Designing a nanobody against a Halocatena DUF5783 protein

Our target was a DUF5783 family protein from Halocatena. The site lay mostly on helices, where aromatic and polar side chains sat beside a short loop and strand.

Target sequence: MTEFDPERFEDKYVHYFPELQEAYKRAFETMNEQYDSQLIHAIDQQVLNESEPFYDDGFTIELPEDPTERVSGVVVSDDKVDRVLDRYVTELRRELAAVFDLEPTEDQHEK

Starting nanobody: EVQLVESGGGLVQAGGSLRLSCVASGITSSVGNMAWYRQPPGNERDWVATIFKGYTSYADSVKGRFTVSRDNAKNTLYLQMNSLEPEDTATYYCWDYYRGIWGQGTLVTVSS

Backbone model:
Amino acid sequence: MTEFDPERFEDKYVHYFPELQEAYKRAFETMNEQYDSQLIHAIDQQVLNESEPFYDDGFTIELPEDPTERVSGVVVSDDKVDRVLDRYVTELRRELAAVFDLEPTEDQHEK
Amino acid sequence: EVQLVESGGGLVQAGGSLRLSCVASGITSSVGNMAWYRQPPGNERDWVATIFKGYTSYADSVKGRFTVSRDNAKNTLYLQMNSLEPEDTATYYCWDYYRGIWGQGTLVTVSS
């Protein structure tokens, strides 16, 4: 069981790199099972490769500007890209909590 | 099916440079969570460098000489190797953490 220290998460790539890798992997696998594989790969490469997780009484994921507009090479509506991206970010937040054995926060339940 | 193909290995004199490539083919792969490993002759596979999203890290033996990078549009991972030493002689492999797969390897030989 990995002990989580919010102060150590300020330097997360030094202290929690394996946990971050696992959380992103689990989120990718879950989304890839539930949605079109080409869309999930596009979101991962074109949006999440520029993401950063933060912790402040719950995990949040910082995304690049105009994230839906960055997704190209797939034949889906912007509305569908928005919905799937939101689900993916929600799943990533859930997996981050899970790798640190934390309970979900209100933010994970609201959307 | 996803496959990883390394290229760019060869024979180079000590002090020289090489750039290795690892191309992911098949269904689009994410090159955002990958690593380079190397296997010196008669030895185990050793970690060299990792790229995770925008974060990179390196083994102490290669810091300052090797640089990992990627081109998301080409689904390609790179390893720029400078100031090569005979001890860098090895077969170099890329590793895809998401899929748990290795490439076929590319041989680098550094002569003194």

All structures and binding effects here came from computational prediction, not laboratory measurement. Each mutant was built on the best design so far, the incumbent. Mutated residues always belong to the binder, and numbering is sequential along each chain.

1. N33E and F52Y changed an asparagine hydrogen-bonded to target Q21 and a CDR2 phenylalanine nestled against target Y13, F17, L20, Q21 and Y24. Under these mutations, predicted binding was far worse. No reliable pose emerged; perhaps the added charge or hydroxyl suited this largely hydrophobic patch poorly.

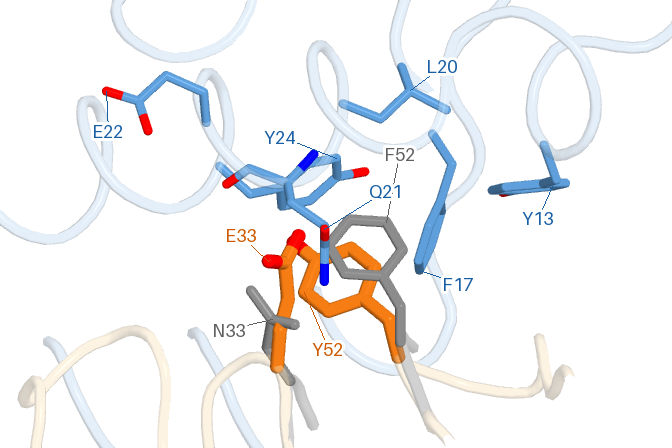
F52Y and N33E overlaid near target F17, Q21 and Y24, with old side chains gray, new ones orange and target residues blue. These views use one predicted model apiece and draw its polar contacts as dashes; the text counts only contacts that most of the models share.

2. T28W, S29N and Y55L replaced CDR1 residues with backbone hydrogen bonds to target H41 and Q45, and a CDR2 tyrosine against target Y13 and F17. For predicted binding, the trio was detrimental. The pose was uncertain, leaving the cause open.

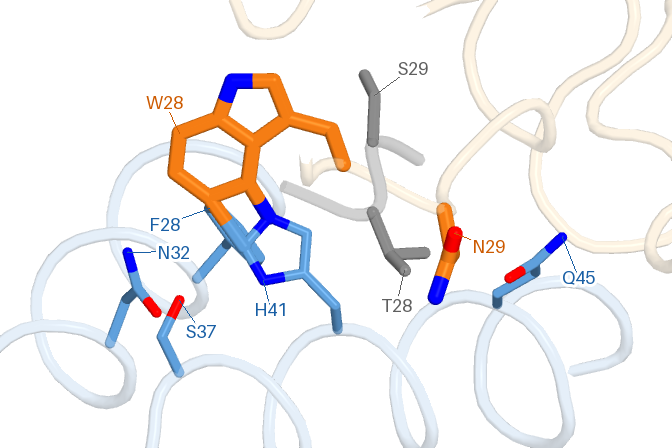
T28W and S29N near target H41 and Q45.

3. S30G, G32P and F52W altered a serine hydrogen-bonded to target D44, a glycine grazing target N49, and the phenylalanine on the hydrophobic patch. This mutant was predicted to bind far less strongly than the incumbent. It had no dependable pose, possibly because glycine and proline changed the shapes CDR1 could adopt.

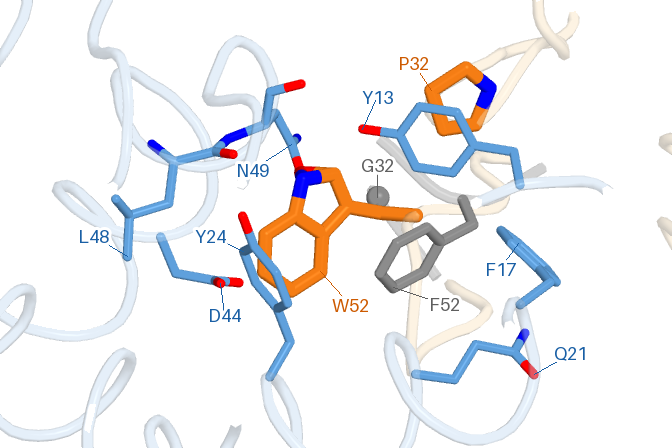
F52W and G32P near target F17, Y24 and N49.

4. Let's talk about T50V and F52L, at two CDR2 positions that both touched target F17. Together they badly hurt predicted binding. Placement was unreliable, and either the lost hydroxyl or the lost ring could have contributed.

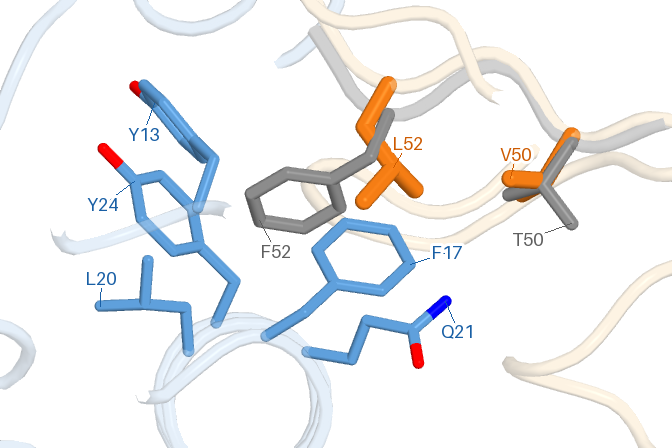
F52L and T50V overlaid near target F17 and L20.

5. S30T and F52I changed the hydrogen-bond partner of target D44 and, again, the phenylalanine on the patch. The binder bearing them underperformed the incumbent in the prediction. No clear pose resulted; both new side chains branch near the backbone, which may have been awkward.

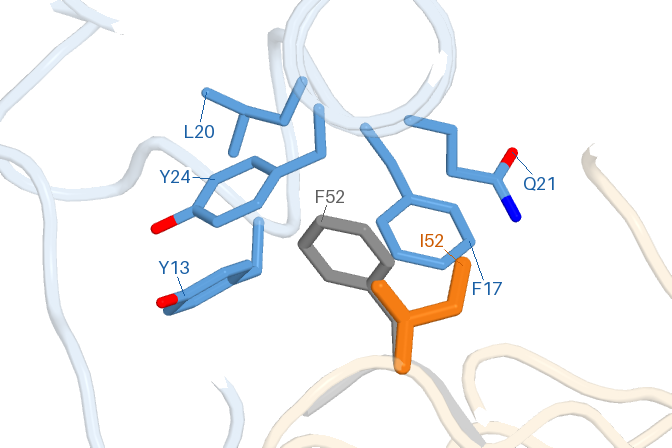
F52I overlaid near target F17, L20 and Y24.

6. I27Y and G54F put rings where isoleucine had brushed target S37 and H41, and glycine had brushed target N49. Under this pair, modelled binding was far worse. Without a trustworthy pose, crowding was only a guess.

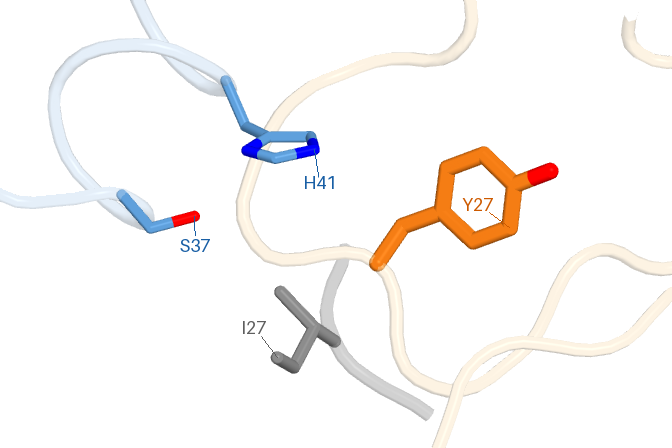
I27Y overlaid near target S37 and H41.

7. G32N gave a side chain to the CDR1 glycine that scarcely reached target N49. For predicted binding, it was beneficial, and this mutant became the incumbent. The asparagine packed against N49, plausibly filling a gap with a compatible amide. Binder K53 traded its hydrogen bond to N49 for bonds to target Y13 and the S51 backbone. In the framework, R70 gained a bond to target N49, while N75 lost one to target Q45.

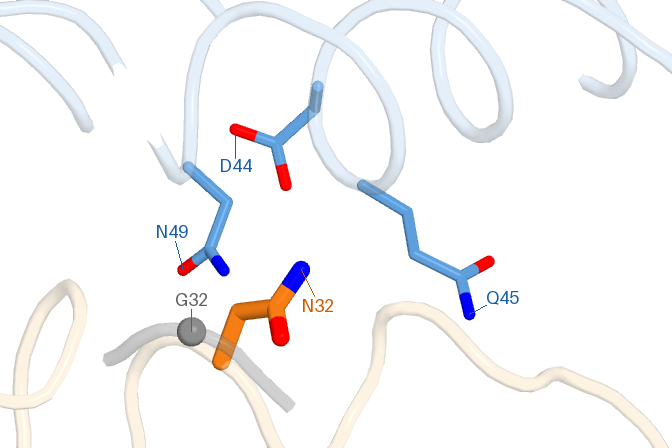
G32N near target D44, Q45 and N49.

8. T28F, S57N and Y97I changed residues lightly touching target Q45 and F17, respectively, and a CDR3 tyrosine that lay against target Q21 and K25 and hydrogen-bonded to E22. This mutant was predicted to bind more strongly than the incumbent, and replaced it. Binder F28 covered target Q38 and H41, with a backbone hydrogen bond to Q45, and binder N57 settled against target F17. The isoleucine kept only faint contact, so the new packing presumably outweighed losses in CDR3.

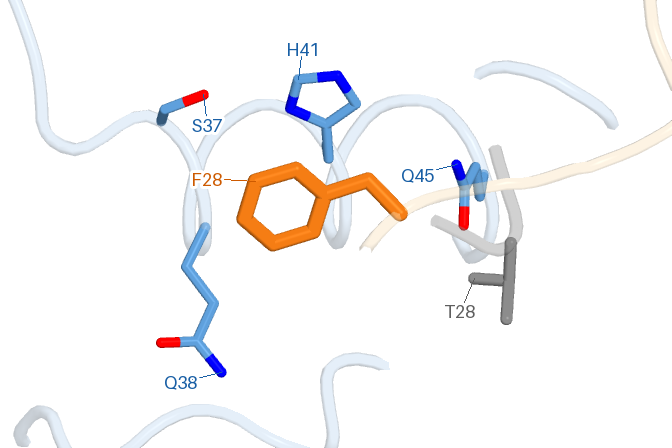
T28F near target Q38, H41 and Q45.

9. Now consider F52T, K53S and N57L. The phenylalanine and asparagine shared target F17, while the lysine lay along target Y24 and N49, bonding to Y13 and S51. The mutations greatly hurt predicted binding. No convincing pose remained; serine was probably too short to bridge the lysine's partners.

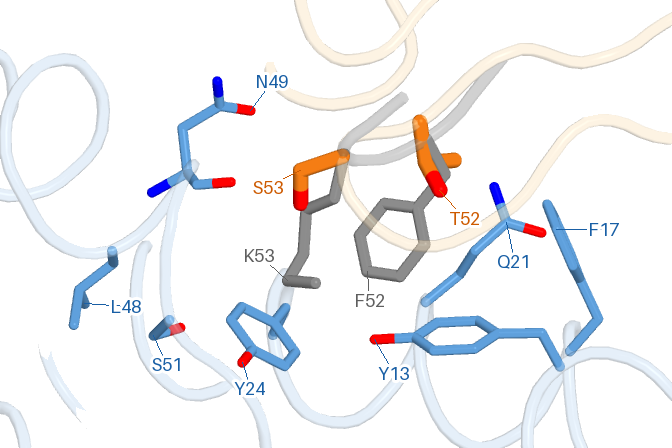
K53S and F52T overlaid near target Y13, Y24 and S51.

10. T50N alone replaced the threonine resting against target F17. The binder bearing it fell far below the incumbent in predicted binding. Its pose was unresolved, but a longer, more polar amide plausibly fitted that ring less well than compact threonine.

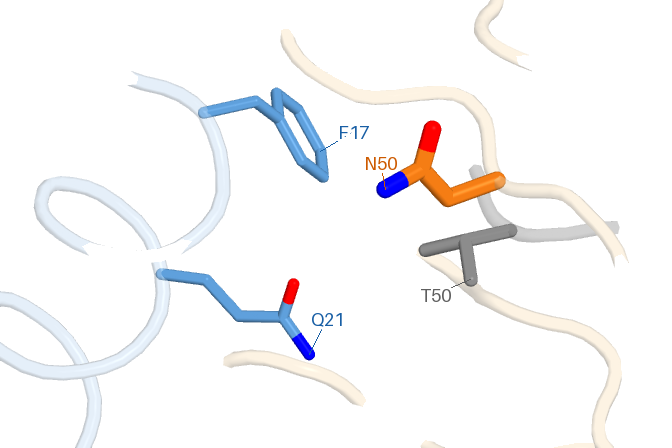
T50N near target F17 and Q21.

11. F52L and N57L put leucines at two positions touching target F17. Under these mutations, computed binding was far worse. There was no reliable pose to explain why, although hydrophobic side chains alone were evidently not enough.

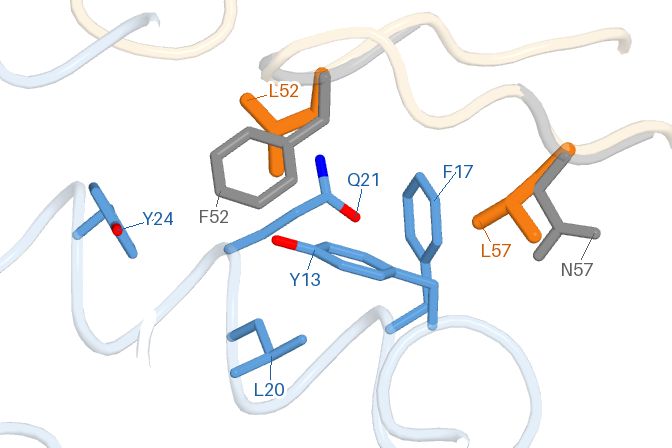
F52L and N57L overlaid near target Y13 and F17.

12. N32Y, F52M and Y98I changed the asparagine against target N49, the phenylalanine on the patch, and a CDR3 tyrosine spanning target Y24, K25, F28 and D44. For predicted binding, this was severely detrimental. The pose became uncertain, perhaps because all three loops were disturbed at once.

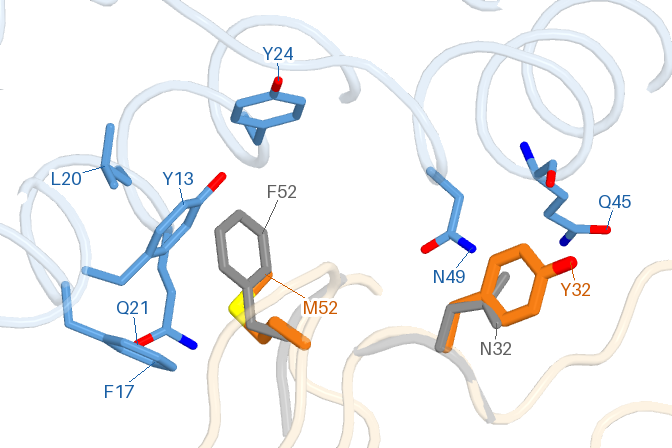
F52M and N32Y overlaid near target F17, Y24 and N49.

13. F52W and N57V enlarged the ring on the patch and removed the amide beside target F17. This mutant was expected to bind less strongly than the incumbent. Both positions kept their partners, but binder K53 shifted its hydrogen bonding from target Y13 to the L48 and N49 backbones, and binder Y55 left target F17. The larger ring may have displaced its neighbours.

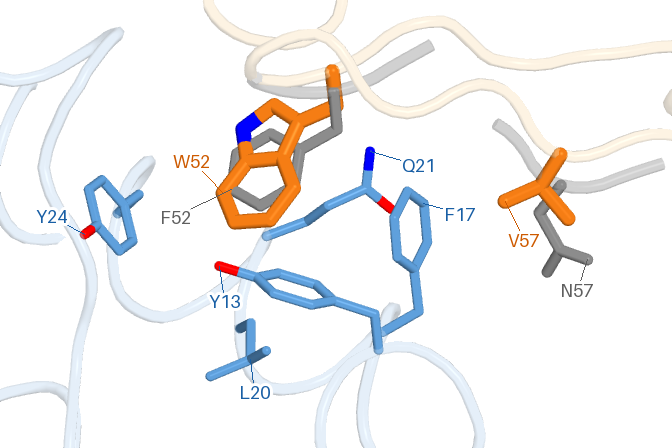
F52W and N57V near target Y13, F17 and Y24.

14. Let's turn to F28Y and K53R, at the ring against target Q38 and H41 and the lysine bridging target Y13 and S51. They helped predicted binding, and both were carried forward. The tyrosine additionally reached target S37, the arginine preserved the lysine's contacts, and binder Y55 gained a hydrogen bond to target E52. These conservative changes apparently extended the interface without disrupting it, though neither was tested alone.

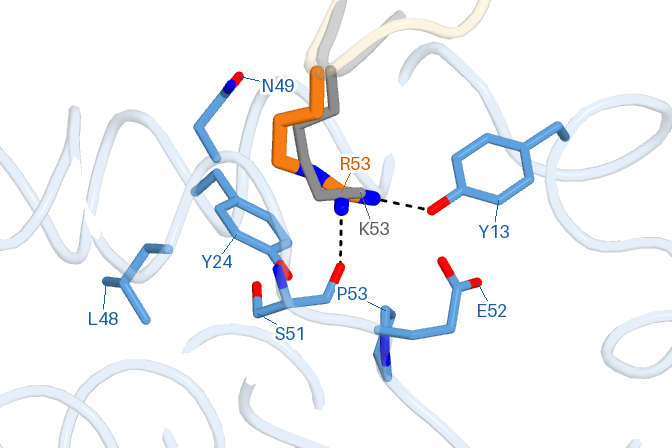
K53R near target Y13, S51 and E52.

15. Y28W, R53S and I97F replaced the tyrosine over target S37, Q38 and H41, the bridging arginine, and an isoleucine skimming target Q21 and K25. The binder bearing them greatly underperformed the incumbent in the prediction. It lacked a credible pose; losing the long hydrogen-bond donor was one plausible cause.

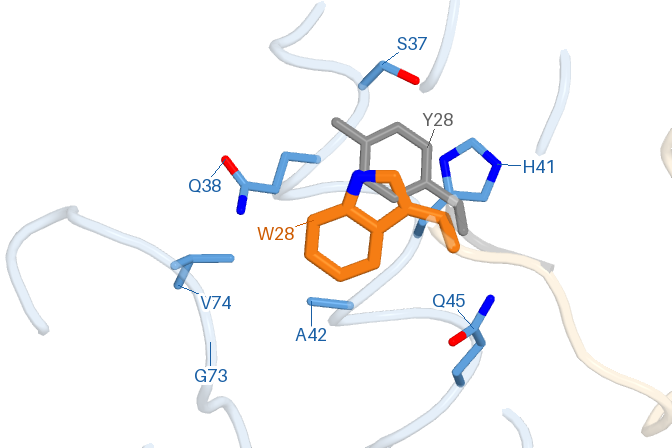
Y28W overlaid near target S37, Q38 and H41.

16. N32S, F52N and R53N shortened the side chains meeting target N49, the hydrophobic patch, and target Y13 and S51, respectively. Under this trio, predicted binding was far worse. Placement was doubtful, and the smaller polar residues may simply have reached too little surface.

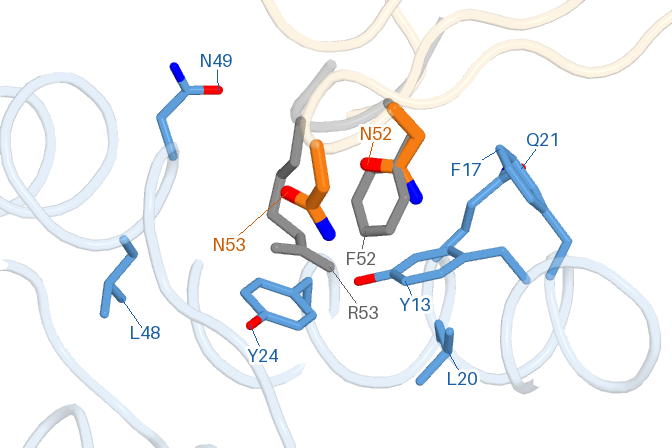
R53N and F52N overlaid near target Y13, F17 and Y24.

17. Y55N and Y98L removed two tyrosines, one contacting target Y13, F17 and E52, the other target Y24, K25 and F28. For modelled binding, this was highly detrimental. The asparagine retained only Y13, the leucine lost F28, and binder R53 swapped its bonds to target Y13 and S51 for contacts with L48 and a salt bridge to D44. The broad rings probably supplied packing that this rearrangement could not replace.

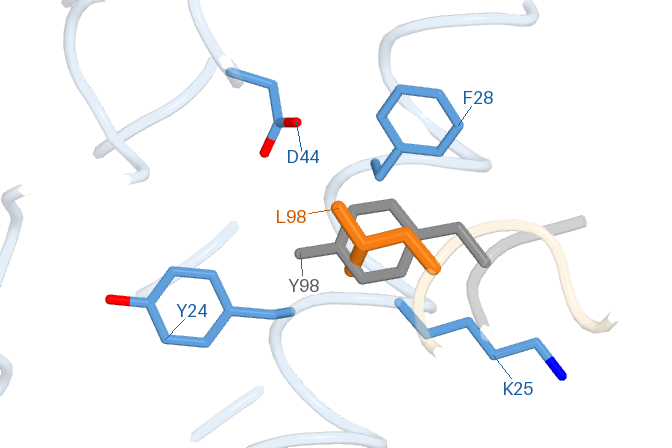
Y98L near target Y24, K25 and F28.

18. F52L and R99L changed the phenylalanine against target F17, L20, Q21 and Y24, and a CDR3 arginine hydrogen-bonded to target H41. This mutant was predicted to bind more strongly, and became the incumbent. Binder L52 kept all those partners but Y24, L99 met target F28, and binder I97 closed onto target Q21 and K25, although binder Y55 left target F17. F52L had appeared in two losing mutants, so better CDR3 packing may have driven the gain, but neither mutation was isolated.

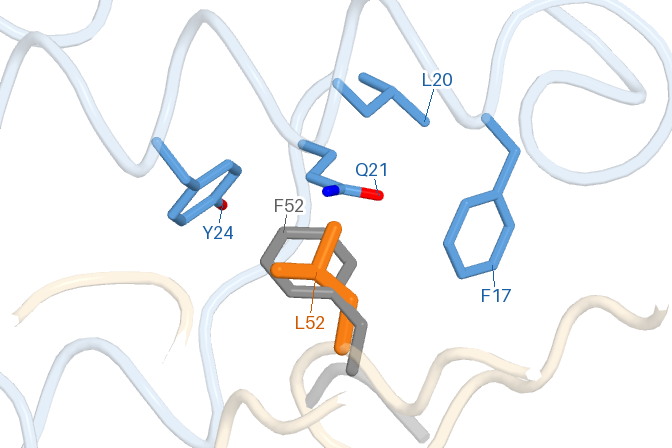
F52L near target F17, L20, Q21 and Y24.

19. Let's talk about T50E and Y55M, at the threonine against target F17 and the tyrosine touching target Y13 and hydrogen-bonding to E52. They sharply hurt predicted binding. No secure pose emerged; a charge beside F17 was probably unwelcome, and methionine lacked the tyrosine's hydroxyl.

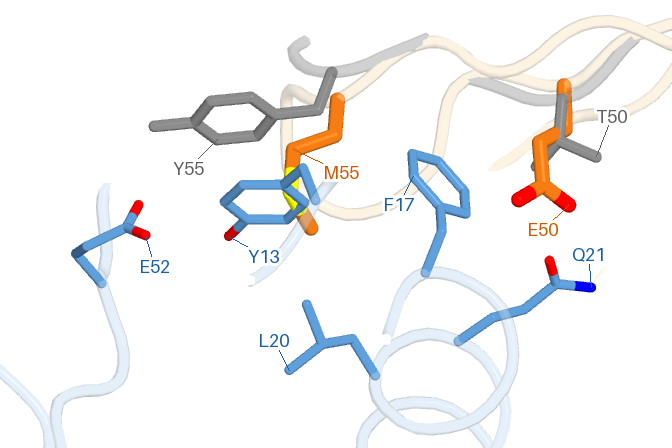
Y55M and T50E overlaid near target Y13, F17 and E52.

The best design was therefore mutant 18, predicted to bind far better than the start. It carried T28Y, G32N, F52L, K53R, S57N, Y97I and R99L.

Final sequence: EVQLVESGGGLVQAGGSLRLSCVASGIYSSVNNMAWYRQPPGNERDWVATILRGYTNYADSVKGRFTVSRDNAKNTLYLQMNSLEPEDTATYYCWDIYLGIWGQGTLVTVSS

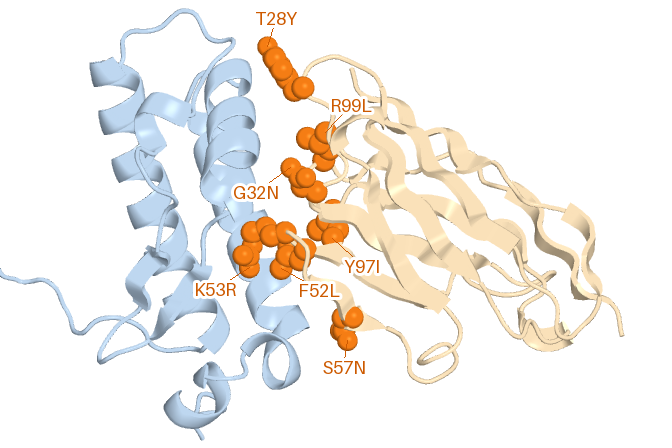
The final complex, with the target pale blue, the binder pale orange and side chains differing from the start as orange spheres.

So what did this target want? Around target F17, the predictions favored compact threonine at binder position 50, asparagine at 57, and phenylalanine at 52, or leucine there when paired with L99. They favored a long hydrogen-bond donor at 53, where arginine finally linked target Y13, S51 and, through a salt bridge, E52, alongside tyrosine at 55. In CDR1, they favored tyrosine at 28 against target Q38 and H41, and asparagine at 32 against target N49. In CDR3, they favored isoleucine at 97, tyrosine at 98 and leucine at 99 along the target helix running through Q21 and F28.

The clearest thing to avoid was asparagine at binder position 50. With less certainty, because the mutations came in groups, the predictions also disfavored a charge at 50, polar or oversized residues at 52, short ones at 53, and giving up the tyrosines at 55 and 98.